A glutamate on a strand of the DUF1659 domain-containing protein from Bacillaceae places a negative charge beside a largely nonpolar patch, and this is the site at which a 117-residue nanobody is modelled. All structures and effects on binding are computed rather than measured, and they may be mistaken.

Target sequence: MAQTMVKAMKLRLTYEIGIGEGGKAIFKSKTYGGVVETATADQLFQVGQALASLSNDPLSMLEKNDLYEVIG

Starting nanobody: QLQLVESGGGLVQAGGSLRLSCTASGSVSRMGWFRQGPGKEREFVAYIYWSNGKTYYADSVKGRFTISRDNAKNTLYLQMNSLKSEDTAVYYCAAVAPLGFFSEEVWGKGTRVTVSS

This is the structural model for those sequences.
């Protein structure tokens, strides 16, 4: 039977760094690895907010990125 | 639900001044103004980021319009000076809430500005 196995768990923060032509926001992302499998959404949110507080640019999106390998 | 209420539109002579206001019902990350002139597409006018006060302007209004905010009143302003007939438009307040899906804007119903020559 095939299975999936987690290979990486990352937290991606996307910031708005300015306004470009036509009033469209410009985005930039930073990704942090080493997220443990037991991390809760509340923990990720708190960490994301803490990291965002170090930037003059507002946080637009906070994402958990999980990569799985399919193995048989 | 975030709601935006504009005011301050009206009829003004070319060369004159007008100040638009927009009050938000909740927290915002940025607020700004767009406008739509007769027979034209909606165009960007100005934005201000709420936390740090950074401002951005369309080239057509730089030096004539000033965007500002009053954090205590959760209110956005647009001071429009040296008005031209081409500034005639319905002006829409726009805002983006903190933390959400990529910058989906909430819009007001608009306030009409007519610049007579």
């Amino acid at each position: 039977m095939a299975q999936t196995m987690v290979k990486a768990m990352k937290l991606r923060l996307t910031y708005e760094i300015g306004i470009g032509e036509g009033g469209k926001a410009i985005f930039k992302s930073k990704t942090y690895g080493g997220v443990v499998e037991t991390a809760t959404a509340d923990q990720l949110f708190q960490v994301g907010q803490a990291l965002a507080s170090l930037s003059n640019d507002p946080l637009s999106m906070l994402e958990k990125n999980d990569l799985y390998e399919v193995i048989g | 639900q975030l709601q935006l209420v504009e005011s301050g539109g009206g009829l003004v002579q070319a060369g004159g001044s007008l100040r638009l206001s927009c009050t938000a019902s909740g927290s915002v990350s940025r607020m700004g103004w767009f406008r739509q002139g007769p027979g034209k597409e909606r165009e960007f006018v100005a934005y201000i980021y709420w936390s740090n006060g950074k401002t951005y302007y369309a080239d057509s209004v730089k030096g004539r319009f000033t965007i500002s905010r009053d954090n205590a009143k959760n209110t956005l302003y647009l001071q429009m000076n040296s008005l031209k007939s081409e500034d005639t438009a319905v002006y829409y307040c726009a805002a983006v809430a903190p933390l959400g899906f990529f910058s989906e804007e909430v819009w007001g119903k608009g306030t009409r500005v007519t610049v007579s020559s």

Numbering is sequential along each chain and follows no antibody scheme. The glutamate, target Glu16, meets binder Arg30 and Tyr49, while target Ile19 lies against both of these and binder Phe44, Tyr47 and Tyr56. Binder Leu99 rests on target Phe45 and Leu59. Each design makes replacements in the parent sequence, the best nanobody up to that point.

## Design 1: R30Y and Y49T

Together, R30Y and Y49T rate as a large loss for predicted binding. In the parent sequence, Arg30 forms a salt bridge with target Glu16, and Tyr49 hydrogen-bonds to the same residue. The variant cannot be placed reliably on the target. Changing both partners of the glutamate is a plausible cause, although their effects are not separated here.

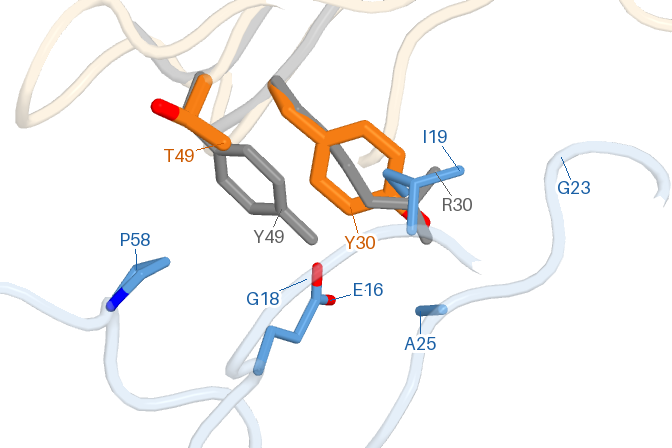
R30Y and Y49T overlaid on the parent pose near target Glu16, Ile19 and Pro58, with old side chains gray, new ones orange and target residues blue. In every panel, a dashed line is a polar contact in that particular model; the description keeps to bonds found in a majority of the models.

## Design 2: Y49I

With Y49I, predicted binding worsens sharply. Binder Tyr49 hydrogen-bonds to target Glu16 and the Gly18 backbone, and packs against both residues, Ile19 and Pro58. Isoleucine is hydrophobic but has neither a flat ring nor a hydroxyl, which may explain why no dependable complex emerges.

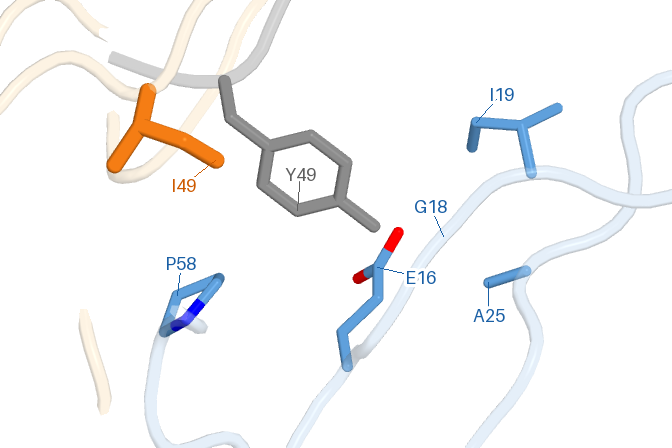
Y49I beside target Glu16, Gly18, Ile19 and Pro58.

## Design 3: R30A

The R30A variant is dropped, as it is predicted to bind far worse. Alanine lacks the charge that pairs binder Arg30 with target Glu16 and the long chain that lies against target Ile19. This single replacement leaves the binding orientation uncertain, suggesting that the arginine is an anchor.

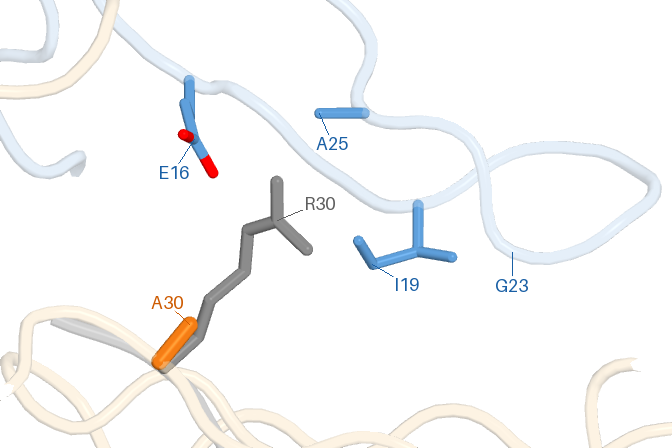
R30A overlaid on the parent pose near target Glu16 and Ile19.

## Design 4: R30Y and F102L

The pairing of R30Y with F102L counts as a major setback for modelled binding. Tyrosine cannot reproduce the salt bridge to target Glu16, and leucine replaces a ring that contacts target Thr14, Phe27 and Met61. The new contacts are unresolved. Given R30A, losing the arginine could be sufficient, so the effect of F102L remains unknown.

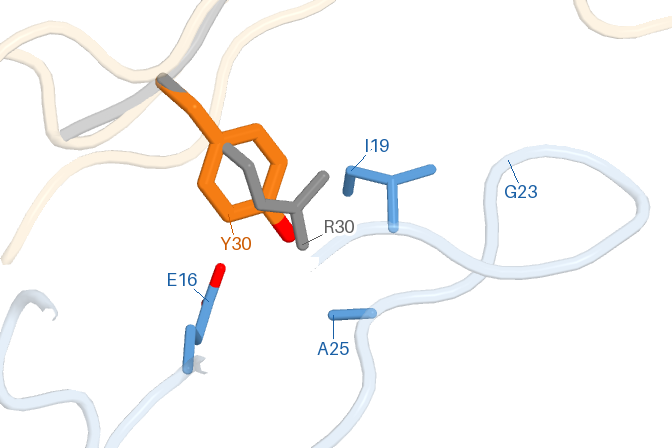
R30Y overlaid on the parent pose near target Glu16 and Ile19.

## Design 5: F102H and S103G

With F102H and S103G, predicted binding improves, and this design becomes the parent sequence. Binder Phe102 contacts target Thr14, Phe27 and Met61, whereas His102 retains only Met61. Binder Ser103 grazes target Glu16, Phe27 and Ser60, and Gly103 makes no lasting contact. These reduced contacts do not explain the gain, and neither replacement can be credited alone.

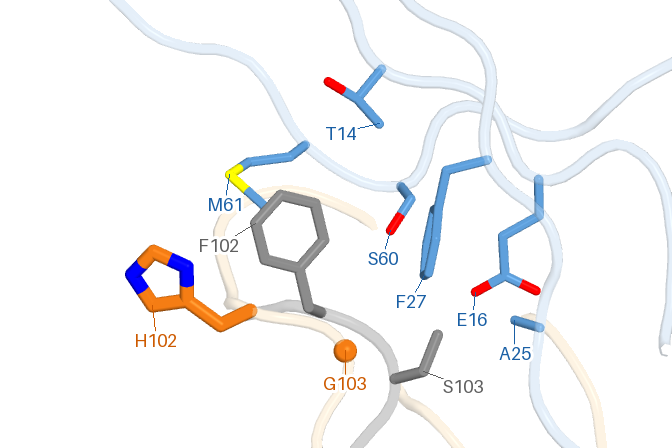
F102H and S103G beside target Thr14, Phe27, Ser60 and Met61.

## Design 6: L99V

The L99V variant is set aside, with weaker predicted binding. In the current parent sequence, Leu99 reaches a hydrophobic group formed by target Phe45, Leu59 and Met61. Valine, shorter by one carbon, touches only Leu59, so reach appears to matter as well as nonpolar character.

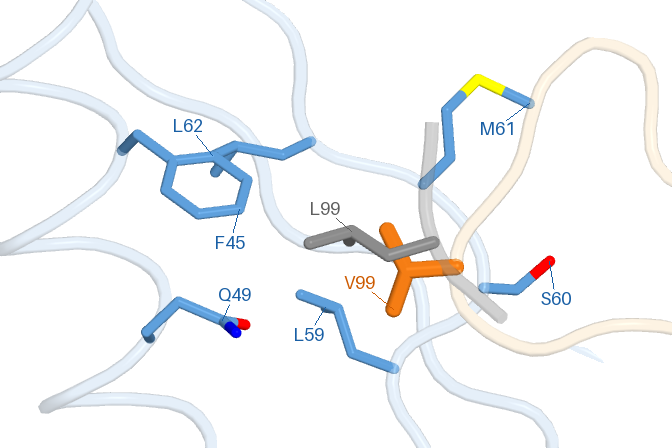
L99V beside target Phe45, Leu59 and Met61.

## Design 7: Y47R

Y47R amounts to a large loss in computed binding. Binder Tyr47 lies against target Ile19, and with arginine in its place the model finds no convincing arrangement. A flexible, charged side chain is probably a poor substitute for an aromatic ring against this nonpolar residue.

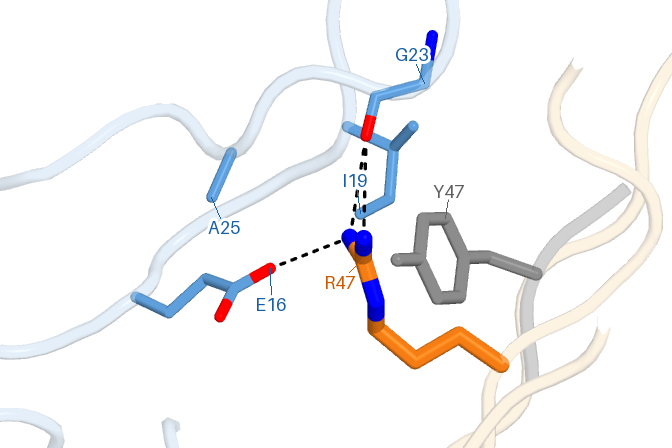
Y47R beside target Glu16, Ile19 and Gly23.

## Design 8: Y49A

With Y49A, predicted binding falls steeply, and the nanobody has no well-defined placement. A methyl group cannot supply the hydrogen bonds from binder Tyr49 to target Glu16 and Gly18, and offers little surface to Ile19 and Pro58. Like isoleucine, alanine seems to lack the chemistry this position needs.

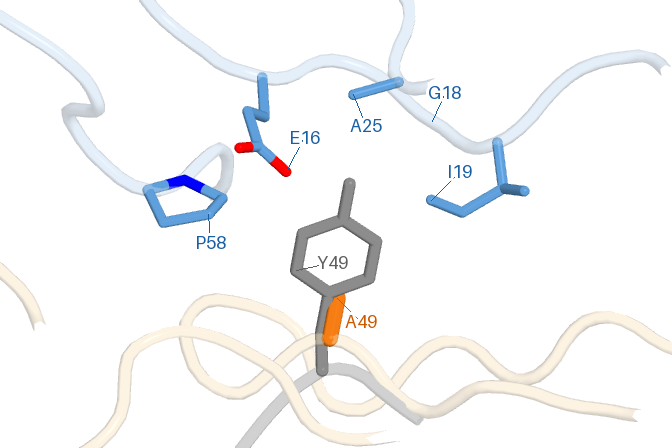
Y49A overlaid on the parent pose near target Glu16, Gly18, Ile19 and Pro58.

## Design 9: L99G

The L99G variant is discarded, since it is expected to bind far worse. Glycine removes the side chain that meets target Phe45, Leu59 and Met61, and may also loosen the binder loop. No trustworthy complex results. The penalty exceeds that of valine, consistent with a progressive loss of hydrophobic packing.

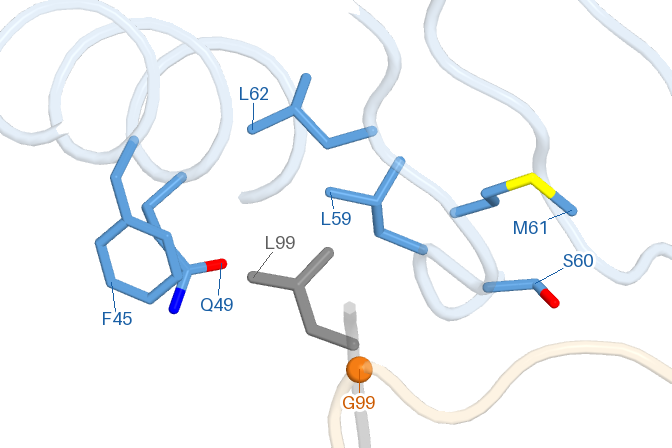
L99G overlaid on the parent pose near target Phe45, Leu59 and Met61.

## Design 10: L99Y

L99Y rates as a loss for predicted binding. The tyrosine contacts target Gln49 in place of Phe45, Leu59 and Met61, and binder His102 also loses its contact with target Met61. The larger, more polar side chain apparently cannot settle where leucine does.

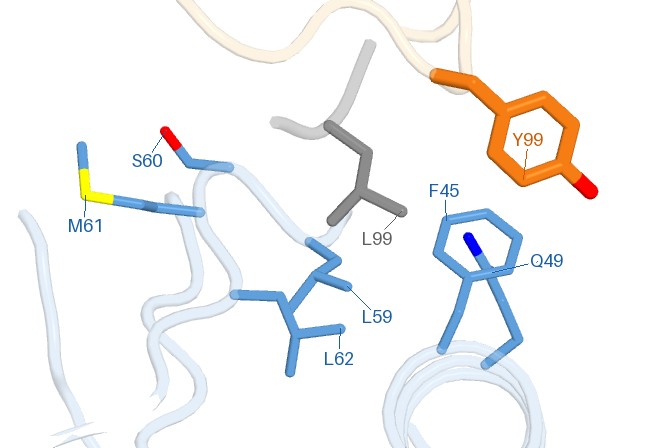
L99Y beside target Phe45, Gln49, Leu59 and Met61.

## Design 11: Y49H

With Y49H, modelled binding is much weaker, and the geometry of the complex is uncertain. Histidine is aromatic and can form hydrogen bonds, but it is shorter than tyrosine. It probably cannot bridge target Glu16 and the Gly18 backbone while also covering Ile19 and Pro58.

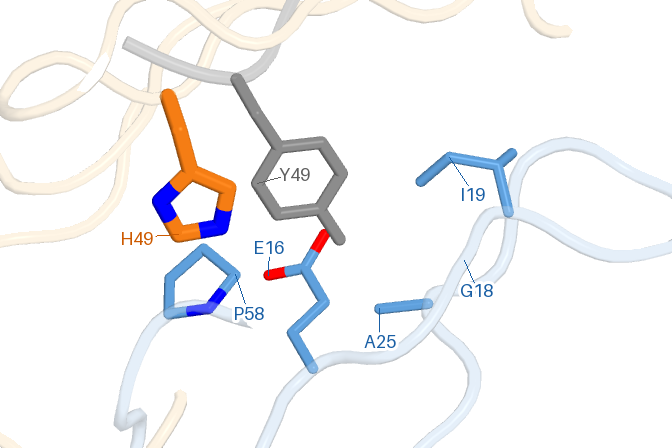
Y49H beside target Glu16, Gly18, Ile19 and Pro58.

## Design 12: S29V and Y56V

The variant with S29V and Y56V is dropped, with far poorer predicted binding. Binder Ser29 only brushes target Pro58, whereas Tyr56 covers target Gly18 and Ile19. Losing the ring is the likelier cause, but the variant yields no reliable structure and neither replacement is tested alone.

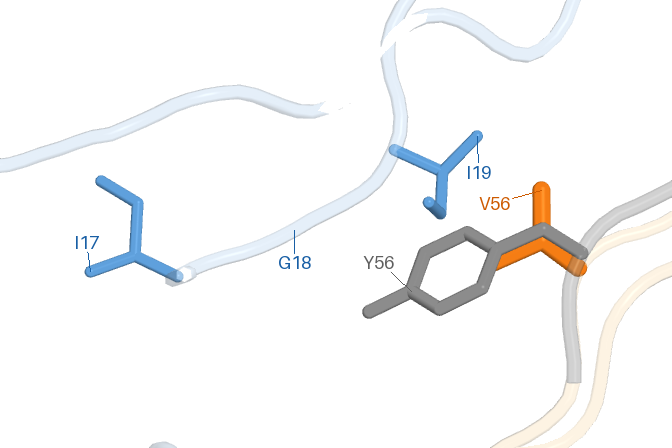
Y56V beside target Ile17, Gly18 and Ile19.

## Design 13: K54R and H102Y

K54R with H102Y counts as a setback for computed binding. Binder Lys54 has only a glancing contact with target Ile17 in the parent sequence, while Arg54 forms a salt bridge with target Asp57. At binder position 102, contact shifts from target Met61 to Phe27. Either replacement could be responsible, but an added salt bridge evidently does not guarantee a better design.

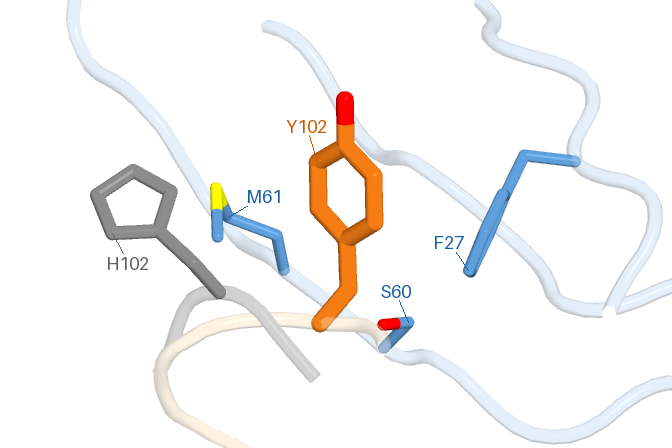
H102Y beside target Phe27, Ser60 and Met61.

## Design 14: F101S and H102A

With F101S and H102A, predicted binding holds about level, and the parent sequence is retained. Neither phenylalanine nor serine at binder position 101 engages the target consistently. Ala102 gives up the histidine's contact with target Met61 and only skims Phe27 and Ser60. Both rings may be dispensable, or the replacements may offset each other.

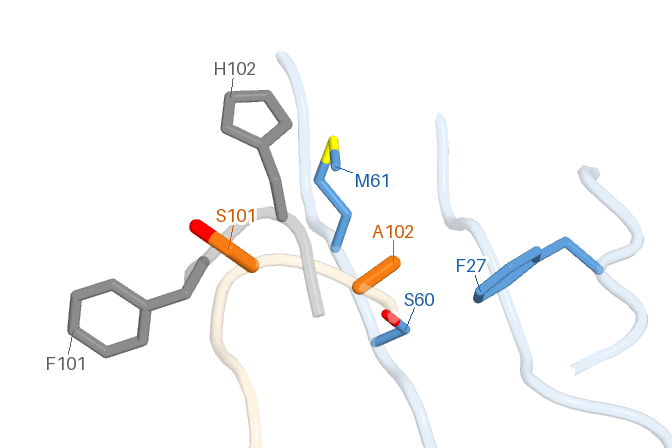
F101S and H102A beside target Phe27, Ser60 and Met61.

## Design 15: R30K and Y47I

The variant with R30K and Y47I is rejected, as it is predicted to bind far worse. Lysine keeps the charge that suits target Glu16 but lacks arginine's broad hydrogen-bonding group, and isoleucine removes a ring from beside target Ile19. The binding mode is unresolved. Conserving charge and hydrophobicity appears insufficient, at least in this combination.

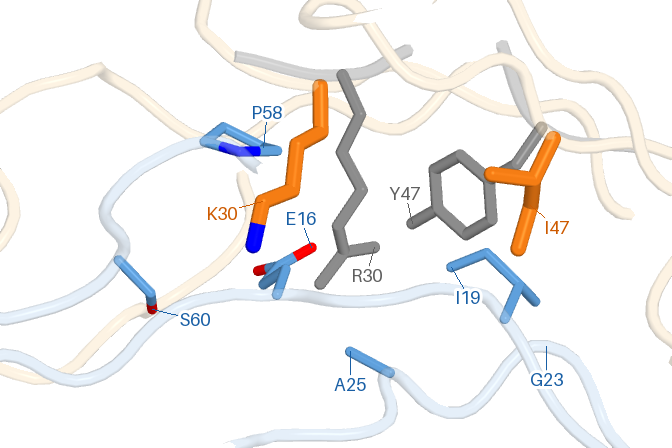
R30K and Y47I overlaid on the parent pose near target Glu16 and Ile19.

## Design 16: Y49S and L99Y

Y49S with L99Y amounts to a severe loss in predicted binding, with no secure placement on the target. Serine retains a hydroxyl but is probably too short to reach target Glu16 and Gly18. L99Y alone leaves the patch around target Phe45 at a smaller cost, suggesting that Y49S adds to the damage.

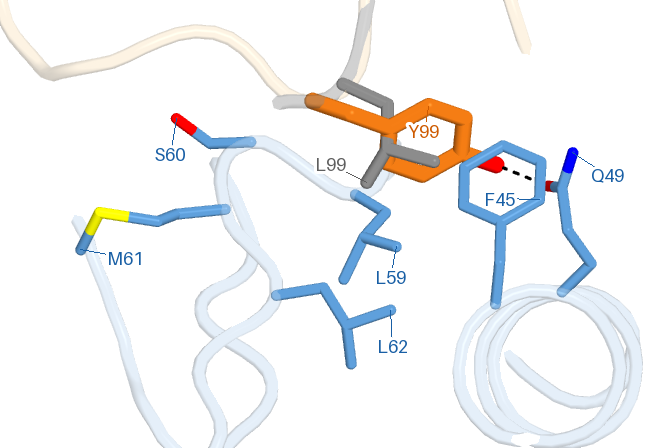
L99Y beside target Phe45, Gln49, Leu59 and Met61.

## Design 17: F101G

With F101G, computed binding improves, and the replacement joins the parent sequence. Binder Phe101 has no persistent target contact, whereas Gly101 forms a backbone-to-backbone hydrogen bond with target Ser60. Glycine's conformational freedom may let the loop turn its backbone toward the target strand. The gain comes even though binder Arg30 loses its packing against target Glu16.

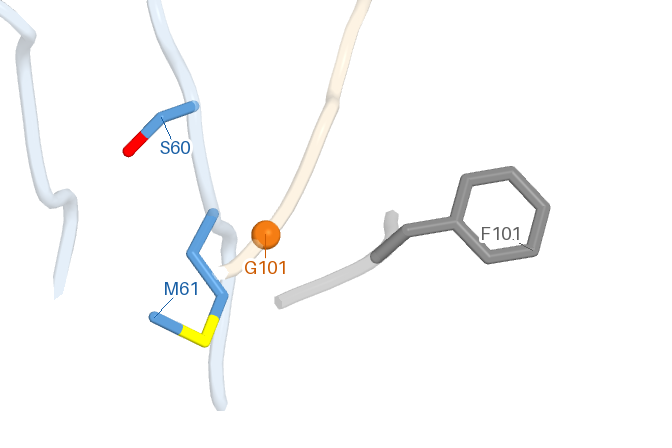
F101G beside target Ser60 and Met61.

## Design 18: Y47L and Y56M

The variant with Y47L and Y56M is set aside, with much weaker expected binding. Both binder tyrosines lie against target Ile19, and Tyr56 also covers Gly18. Although the replacements are hydrophobic, the model settles on no clear orientation. Flat rings may fit this surface better, though the individual contributions are unknown.

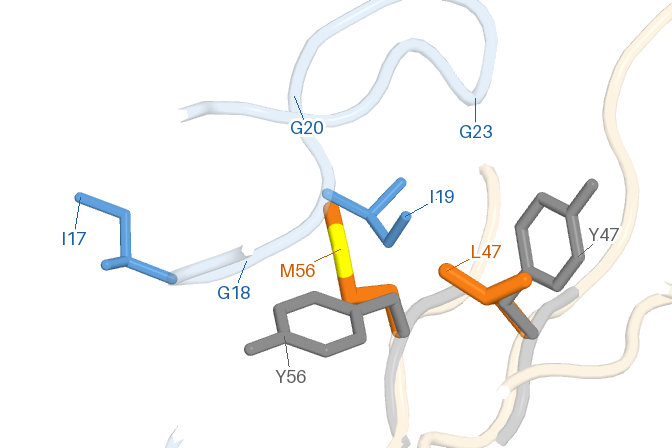
Y47L and Y56M overlaid on the parent pose near target Gly18 and Ile19.

## Design 19: S51K

S51K rates as a gain for predicted binding and is carried forward. Binder Ser51 scarcely reaches target Asn56. Lys51 packs against that residue and hydrogen-bonds to the backbone of target Ala52 and Ser55. Its length probably delivers the amino group to carbonyl oxygens near the end of a helix, a favorable setting for positive charge.

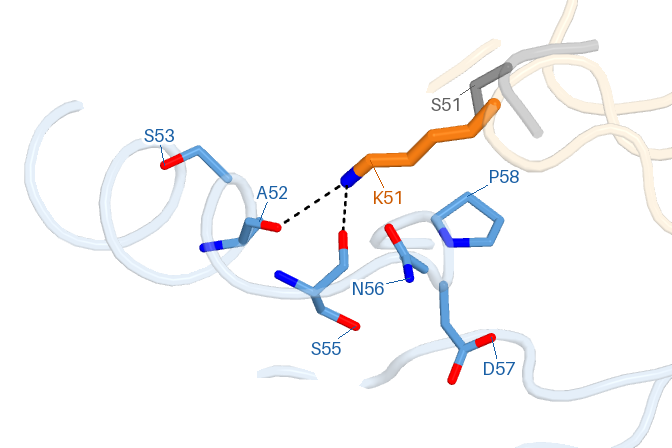
S51K beside target Ala52, Ser55 and Asn56.

## What the predictions favor

Design 19 is the best overall. It carries S51K, F101G, F102H and S103G, and is predicted to bind far better than the starting nanobody, with a confidently modelled interface.

Final nanobody: QLQLVESGGGLVQAGGSLRLSCTASGSVSRMGWFRQGPGKEREFVAYIYWKNGKTYYADSVKGRFTISRDNAKNTLYLQMNSLKSEDTAVYYCAAVAPLGGHGEEVWGKGTRVTVSS

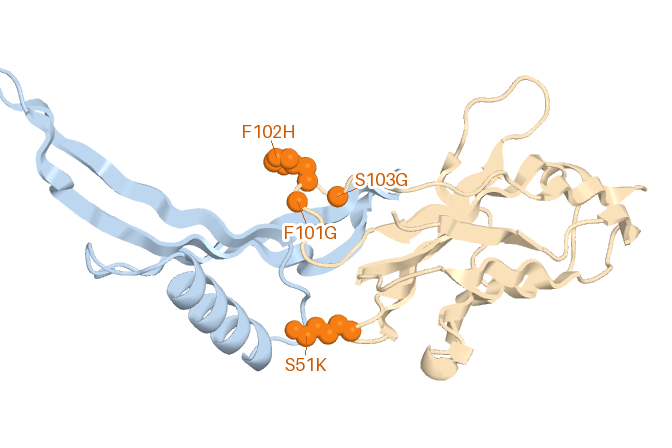
The final complex, with the target pale blue, the binder pale orange and side chains that differ from the start shown as orange spheres.

The predictions favor a binder built around target Glu16 and Ile19. Binder Arg30 supplies the salt bridge, Tyr49 combines ring packing with hydrogen bonds, and Phe44, Tyr47 and Tyr56 surround the isoleucine with aromatic surface. Of these, Phe44 is never varied, and Tyr56 changes only alongside other replacements.

Elsewhere, the models prefer a medium-sized aliphatic residue, leucine, at binder position 99 against target Phe45 and Leu59. Binder Gly100 and Gly101 provide backbone hydrogen bonds to target Ser60, while binder Lys51 and Asn52 engage the target backbone at Ala52, Ser55 and Asn56. Binder His102 touches target Met61 but appears less critical.

The predictions argue against replacing binder Arg30 or Tyr49, even with related residues, removing the rings around target Ile19, placing arginine at binder position 47, and shrinking binder Leu99 or exchanging it for a bulky polar ring.